Target, a bacterial DUF2007 domain-containing protein: MSQWTVLMRGRPSEIAAVQSWLNANEIPTITRTAEVHGNIVELLVPADKVARAKELLAAISHSQYAHDDEVKGEWDE

Starting minibinder, 78 residues: SLEALEREAERIIRLAKENGLSPSARLSVEALQFAVKRLRRSMESGGGDPEEIRAEFRRLQTILAELQEIIQEEMESQ

Here is the predicted structure of the unmutated complex.
């Protein structure tokens, strides 16, 4: 079994959404509790899949900026 | 219905952006939308097991409902 690396942290539902996307792209994931009082969960992926997982997350960010409505917030439109 | 799920995901993305919600909330609703689009492509290609597709649909519905609660809470705390 390859090493598991923490990819990101977030609230349980936020992590579940990202986990569903990664699993749909054949990246295995596991979760573990990071902060009980803060309700923070860590999303872990195999070390040899981290680069691919980061590519998928970056694709979400680029698609989000490209499809964002012309609202001038904290991201470029 | 898959199209209703897609519409609701799009709606919460707009709410998250319009109300300046956290970057993690916005990332997660976008990830949900991408997972829903992937599910639709699987259904339209005909390559998937219907029971697995139905289970994934229900899972995504649950995640959407939970993200709606997060977004609502952030809006109310502003």
């Amino acid at each position: 079994m390859s090493q598991w690396t923490v990819l990101m942290r977030g609230r349980p539902s936020e992590i579940a959404a990202v986990q569903s996307w990664l699993n749909a792209n054949e990246i295995p994931t596991i979760t573990r509790t990071a902060e009980v009082h803060g309700n923070i969960v860590e999303l872990l992926v195999p070390a040899d899949k981290v680069a691919r997982a980061k590519e998928l997350l970056a694709a979400i960010s680029h698609s989000q900026y490209a499809h964002d409505d012309e609202v001038k917030g904290e991201w470029d439109e | 219905s898959l199209e209703a799920l897609e519409r609701e995901a799009e709606r919460i993305i707009r709410l998250a952006k319009e109300n300046g919600l956290s970057p993690s909330a916005r990332l997660s609703v976008e990830a949900l939308q991408f997972a829903v689009k992937r599910l639709r492509r699987s259904m339209e290609s005909g390559g998937g097991d219907p029971e697995e597709i139905r289970a994934e649909f229900r899972r995504l519905q649950t995640i959407l409902a939970e993200l709606q609660e997060i977004i609502q809470e952030e809006m109310e705390s502003q």

The site was a largely helical face of the target, with a hydrophobic patch (Met8, Val18, Trp21, Ile60) bordered by polar residues (Arg11, Ser13, Glu14, Gln64). The binder's second helix lay across the patch, its third ran along target Arg11 to Ala17, and its first reached target Gln64. All structures and binding effects described here were computed, and none was measured experimentally.

Every substitution was made in the binder. Each design was built on and compared with the current lead, initially the starting sequence.

## Design 1: positions 25 and 28

Changing alanine 25 to leucine and serine 28 to alanine, both in the second helix, was predicted to be strongly advantageous. Ala25 had only grazed target Glu14, whereas Leu25 hydrogen-bonded to it through the backbone. Ala28 rested against Glu14 as the serine had. The pair may have seated the helix better around this glutamate, though their contributions could not be separated. This design became the current lead.

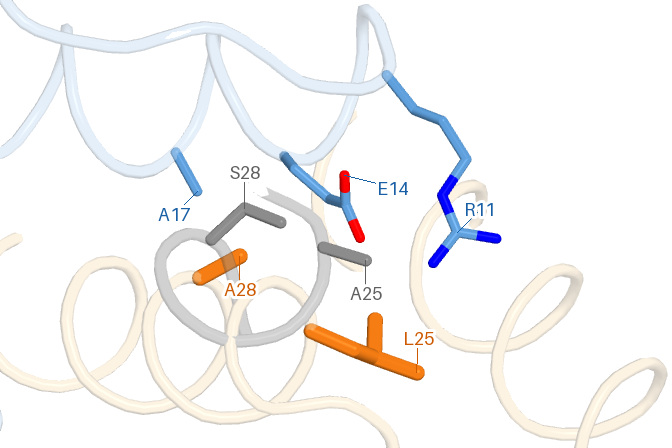
Alanine 25 to leucine and serine 28 to alanine near target Arg11, Glu14 and Ala17, with old side chains gray, new ones orange and target residues blue. Throughout, dashed lines are the polar contacts of just the one model drawn; some don't hold up in repeat predictions, and the text doesn't count them.

## Design 2: position 63

Isoleucine 63 to valine, in the third helix, gave a poorer predicted binder. Isoleucine had covered target Ala16 and Ala17, but valine, one carbon smaller, reached only Ala17. These small target residues probably needed the longer side chain to span them. Ile63 was kept.

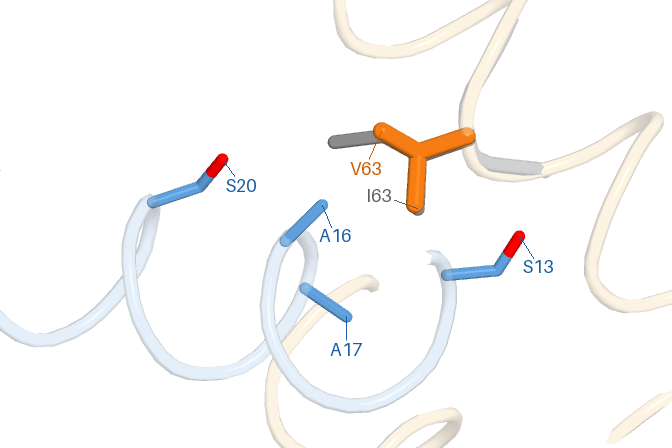
Isoleucine 63 to valine beside target Ser13, Ala16, Ala17 and Ser20.

## Design 3: position 30

Glutamate 30 to tryptophan, in the second helix, was predicted to be neutral. The glutamate had lain against target Ile60. The indole also touched target Gln64 and His67, and binder Lys17 gained a salt bridge with target Asp68. The broader contact brought no net benefit, and the substitution was not adopted.

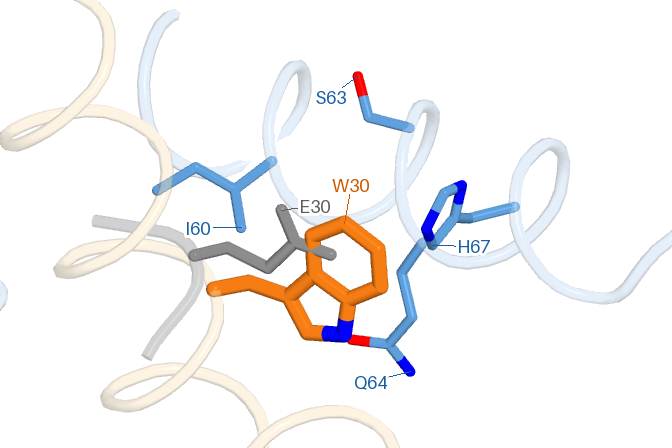
Glutamate 30 to tryptophan near target Ile60, Gln64 and His67.

## Design 4: position 34

Replacing phenylalanine 34 with alanine, also in the second helix, was computed to be favorable. The ring had contacted target Trp21 and Ile60, while alanine touched only Trp21. Meanwhile, binder Ala31 gained contact with target Ala17, and binder Arg38 hydrogen-bonded to target Asn25. Removing bulk may have let the helix settle closer to the target. The current lead now included Ala34.

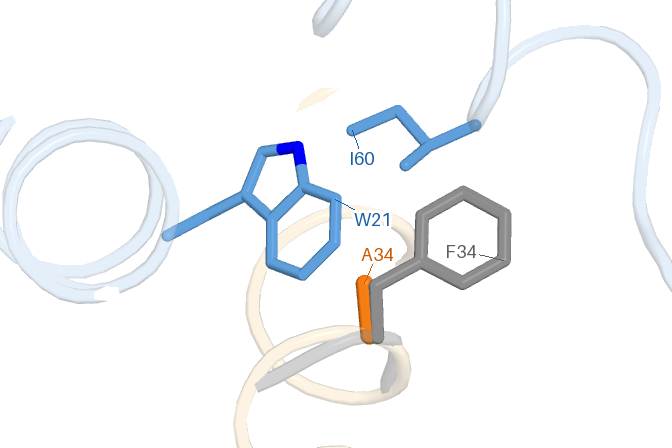
Phenylalanine 34 to alanine beside target Trp21 and Ile60, with the old binder laid onto the new pose.

## Design 5: position 17

Lysine 17 to arginine, in the first helix, left predicted binding essentially unchanged. Lysine had scarcely reached target Gln64, whereas arginine lay against it and formed a hydrogen bond. Such a bond at the rim of the interface may gain little over bonds to water. Lys17 was retained.

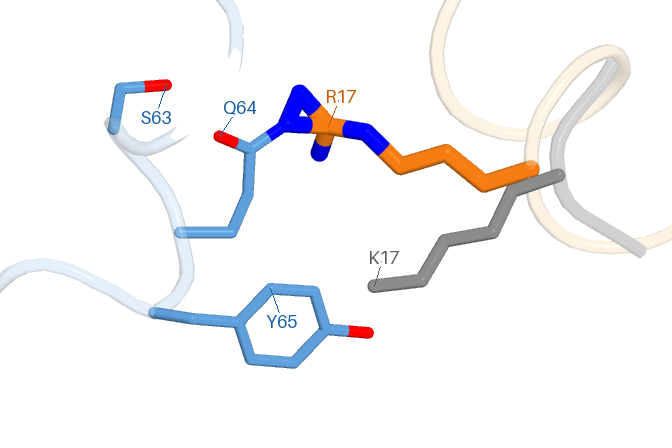
Lysine 17 to arginine near target Ser63, Gln64 and Tyr65.

## Design 6: positions 37 and 67

The combination of lysine 37 to glutamate and leucine 67 to glutamate was predicted to be severely damaging, and no binding arrangement could be modelled reliably. Lys37, in the second helix, had made no persistent target contact, while Leu67, in the third, had rested on target Ser13 and Glu14. A carboxylate beside Glu14 could have caused repulsion, but neither substitution was isolated here. Both were discarded.

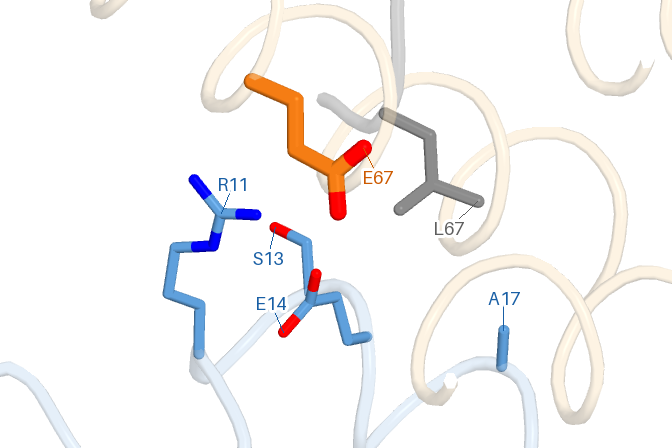
Leucine 67 to glutamate near target Arg11, Ser13, Glu14 and Ala17, with the variant laid onto the earlier design's pose.

## Design 7: position 3

Glutamate 3 to proline was predicted to be tolerated, with no gain. Neither residue made lasting contact with the target. Proline usually disrupts helices but is often accommodated in the first turn, where this one sat. The current lead was unchanged.

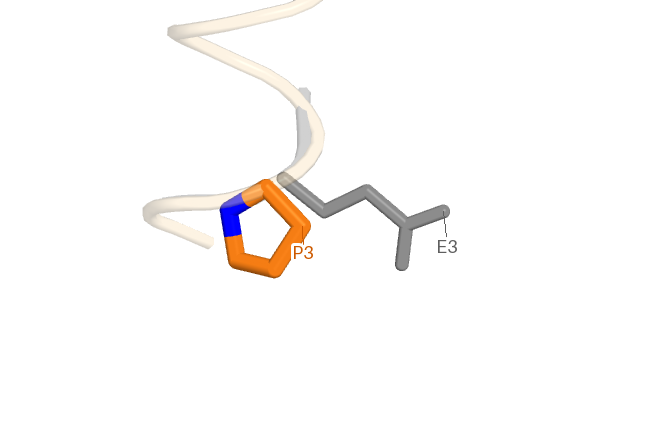
Glutamate 3 to proline, with the old binder laid onto the new pose and no target residue close enough to draw.

## Design 8: position 35

The computed effect of alanine 35 to threonine, in the second helix, was neutral. Threonine kept alanine's contact with target Ser20 and added a hydrogen bond to the backbone of target Trp21. Binder Ala31, however, lost contact with target Ala17, which may have offset the new bond. Ala35 stayed.

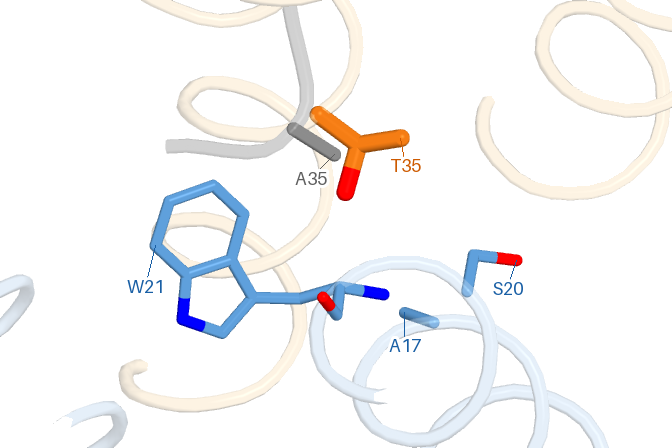
Alanine 35 to threonine beside target Ala17, Ser20 and Trp21.

## Design 9: position 74

With glutamate 74 changed to lysine, late in the third helix, the design was predicted to bind more weakly. The glutamate had formed a salt bridge with target Arg11, and lysine found no stable partner. Losing the opposite charge to this arginine was the likely cause, so Glu74 was kept.

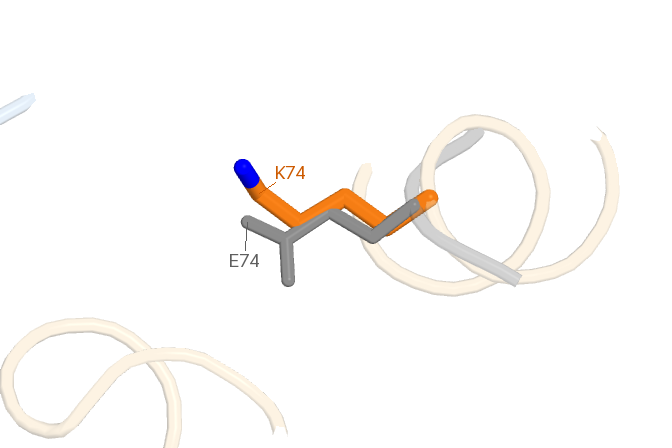
Glutamate 74 to lysine, with the old binder laid onto the new pose and no target residue close enough to draw.

## Design 10: position 30

Glutamate 30 to alanine yielded a better predicted binder. Glutamate had touched only target Ile60, whereas alanine nestled against Ile60, Gln64 and Tyr65. The binder's first helix also engaged: Ile13 met target Gln64, Ala16 met target Tyr65, and Lys17 hydrogen-bonded to the Gln64 backbone. The bond from binder Arg38 to target Asn25 was lost.

Because tryptophan had removed the same charge without benefit, small size probably mattered, allowing this stretch of the target to approach. This design became the current lead.

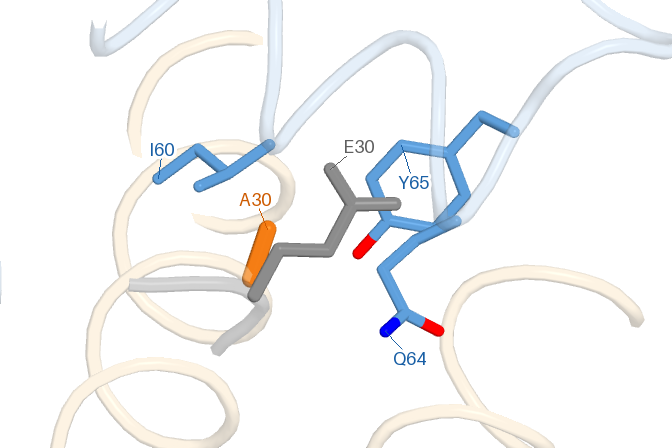
Glutamate 30 to alanine beside target Ile60, Gln64 and Tyr65, with the old binder laid onto the new pose.

## Design 11: position 17

On this background, lysine 17 to arginine was again predicted to be neutral. Lysine already bonded to the backbone of target Gln64 and lay against Tyr65. Arginine preserved these interactions and added further hydrogen bonding to Gln64. Either long, basic side chain appeared adequate, and lysine remained.

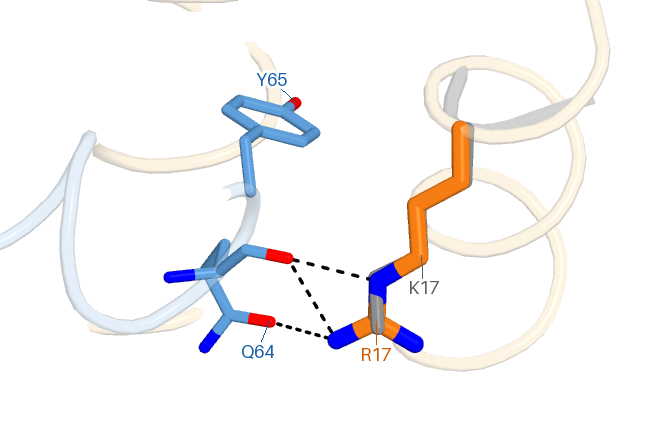
Lysine 17 to arginine beside target Gln64 and Tyr65.

## Design 12: position 67

Leucine 67 to asparagine was predicted to be highly deleterious. Leucine had covered target Ser13 and Glu14, whereas asparagine touched only Ser13, hydrogen-bonding to its backbone. Elsewhere, binder Ala16 and Lys17 lost contact with target Tyr65, and binder Ser22 lost its bond to target Arg11. New interactions of binder Ala31 with target Trp21 and binder Arg38 with target Asn25 did not compensate.

Together with the earlier design containing Glu67, this suggested that nonpolar packing here helped position the whole binder. Leu67 was retained.

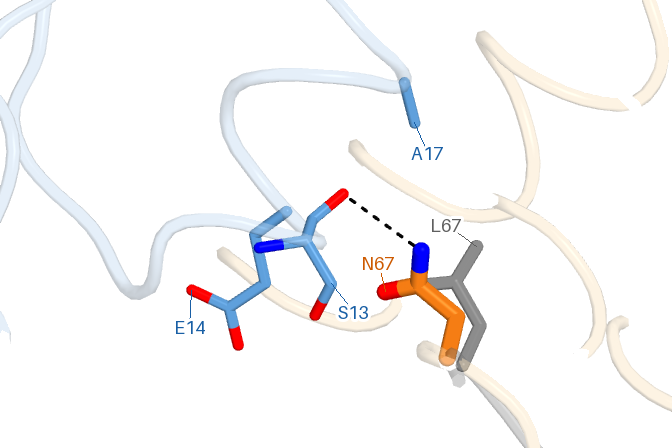
Leucine 67 to asparagine beside target Ser13, Glu14 and Ala17.

## Design 13: position 28

Alanine 28 to arginine was computed to be very unfavorable. Alanine had sat directly against target Glu14, and with arginine the complex could not be modelled with confidence. Although its charge complemented the glutamate, arginine probably lacked room at a position that had accommodated serine and alanine. The substitution was dropped.

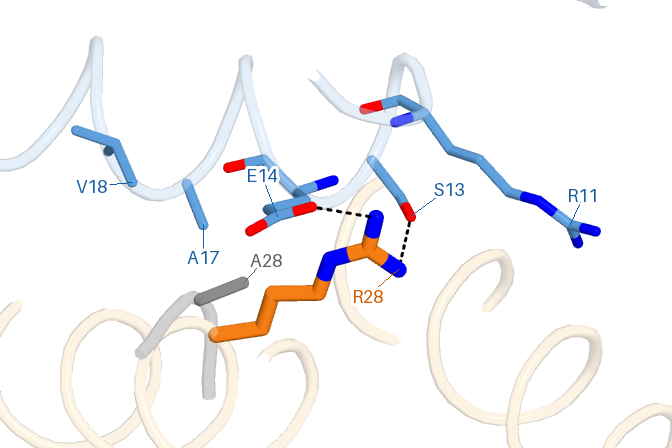
Alanine 28 to arginine near target Arg11, Ser13, Glu14, Ala17 and Val18.

## Design 14: position 34

Changing alanine 34 to leucine weakened predicted binding. Leucine kept the contact with target Trp21 and reached Ile60, as phenylalanine had, and binder Ala35 gained contact with target Ser20. However, binder Ile13, Ala16 and Ser22 lost their respective interactions with target Gln64, Tyr65 and Arg11. Both larger residues had now fared worse than alanine, suggesting that bulk here disturbed the fit elsewhere. Ala34 stayed.

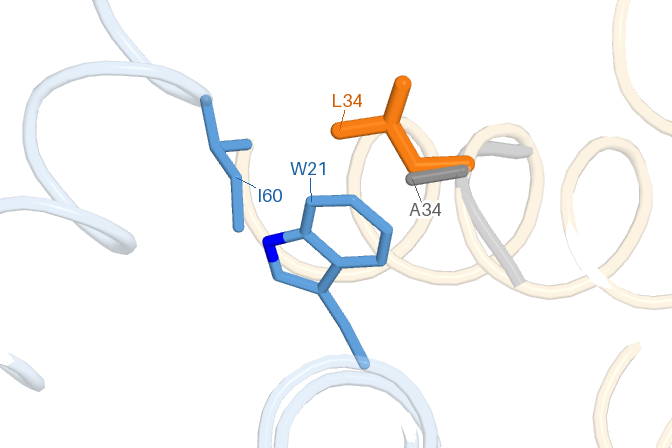
Alanine 34 to leucine beside target Trp21 and Ile60.

## Design 15: positions 24 and 27

Serine 24 to threonine with leucine 27 to threonine, early in the second helix, was predicted to be tolerated, without improvement. Thr24 touched target Glu14 but lacked the serine's hydrogen bond. Leu27 had packed among target Met8, Val18, Leu57 and Ile60, whereas Thr27 made only glancing contacts. Binder Ser22, Leu25 and Ala31 also lost their respective interactions with target Arg11, Glu14 and Ala17. The contacts did not explain why these losses had so little effect. Neither substitution was carried forward.

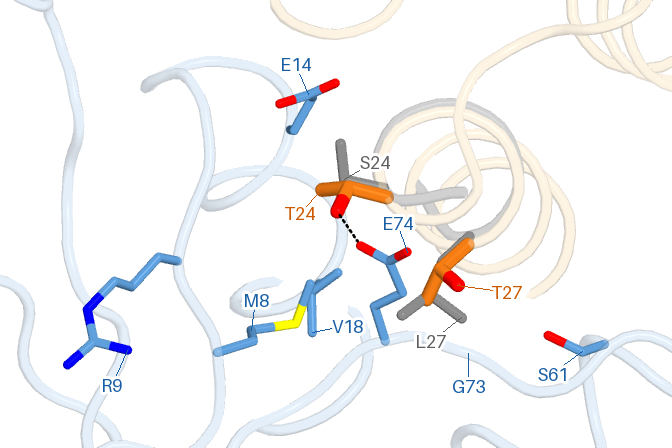
Serine 24 to threonine and leucine 27 to threonine near target Met8, Arg9, Glu14, Val18 and Ser61.

## Design 16: positions 17 and 19

Pairing lysine 17 to arginine with asparagine 19 to arginine was predicted to be deleterious. Arg17 only brushed target Gln64 and Tyr65, losing the lysine's backbone bond. Loop position 19 had no consistent target contact before or after. Binder Ala16 and Arg26 lost their interactions with target Tyr65, and binder Glu56 its bond to target Ser20. Since Arg17 alone had been neutral on the same lead, Arg19 or the combination was implicated, presumably indirectly. The pair was set aside.

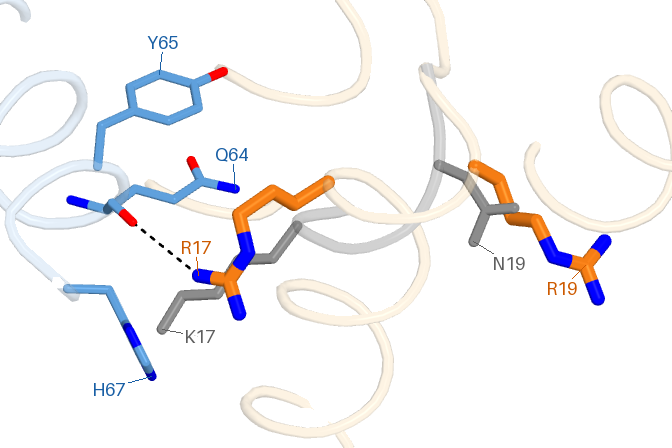
Lysine 17 to arginine and asparagine 19 to arginine near target Gln64, Tyr65 and His67.

## Design 17: positions 16 and 27

Alanine 16 to leucine together with leucine 27 to lysine produced a much poorer predicted binder, for which no dependable complex was obtained. Ala16, in the first helix, had touched target Tyr65, and Leu27 had occupied the target's hydrophobic patch. Crowding at Tyr65, burial of a charge, or both could have been responsible. Neither substitution was kept.

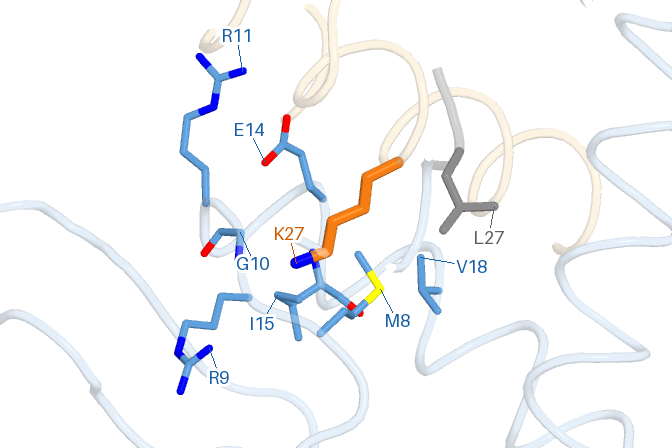
Leucine 27 to lysine near target Met8, Arg9, Glu14 and Val18, with the variant laid onto the earlier design's pose.

## Design 18: position 25

After leucine 25 was changed to phenylalanine, the design was predicted to bind far more weakly. The backbone hydrogen bond to target Glu14 disappeared, and the ring only skimmed target Arg11 and Glu14. Binder Ala31 gained contact with target Trp21, but binder Ala16 and Arg26 lost target Tyr65, and binder Ser22 lost target Arg11. The rigid ring may have shifted the start of the helix. Leu25 was retained.

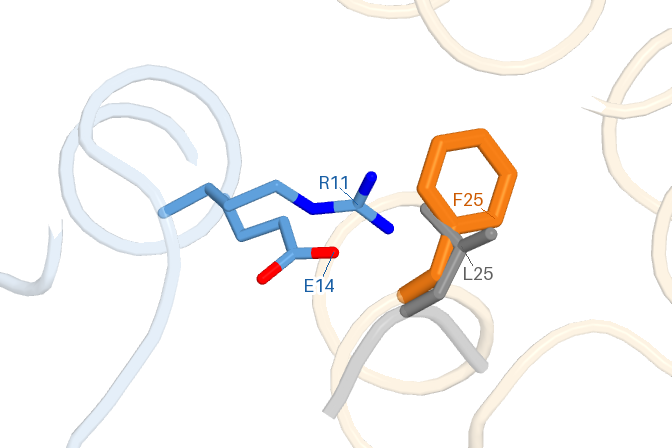
Leucine 25 to phenylalanine beside target Arg11 and Glu14.

## The resulting binder

Design 10 was the best overall. It carried alanine 25 to leucine, serine 28 to alanine, glutamate 30 to alanine and phenylalanine 34 to alanine. Its interface was modelled with confidence, and it was a far better predicted binder than the starting sequence.

Final sequence: SLEALEREAERIIRLAKENGLSPSLRLAVAALQAAVKRLRRSMESGGGDPEEIRAEFRRLQTILAELQEIIQEEMESQ

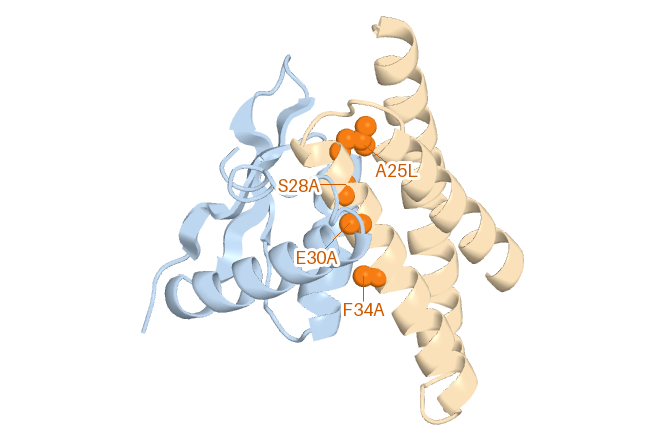
The whole final complex, with the target pale blue, the binder pale orange and side chains that differ from the start shown as orange spheres.

The predictions favored a second helix presenting small side chains: Ala28 against target Glu14, Ala30 against target Ile60, Gln64 and Tyr65, and Ala34 against target Trp21. Leucine was preferred to phenylalanine at binder position 25, where its backbone bonded to target Glu14, although its benefit over alanine was never separated from that of Ala28. Binder Leu27 filled the hydrophobic patch, but threonine was tolerated there alongside Thr24.

On the third helix, the predictions favored aliphatic residues, with Ile63 over target Ala16 and Ala17 and Leu67 over target Ser13 and Glu14, and an acidic Glu74 to pair with target Arg11. On the first helix, either lysine or arginine served at position 17.

They disfavored bulk at binder positions 28 and 34, a shorter side chain at 63, a polar one at 67 and a positive charge at 74. The pairs Leu16 with Lys27 and Arg17 with Arg19 were also unfavorable. Added hydrogen bonds or wider contact at a single position did not by themselves improve predicted binding, and this target appeared to prefer a close fit across the whole face.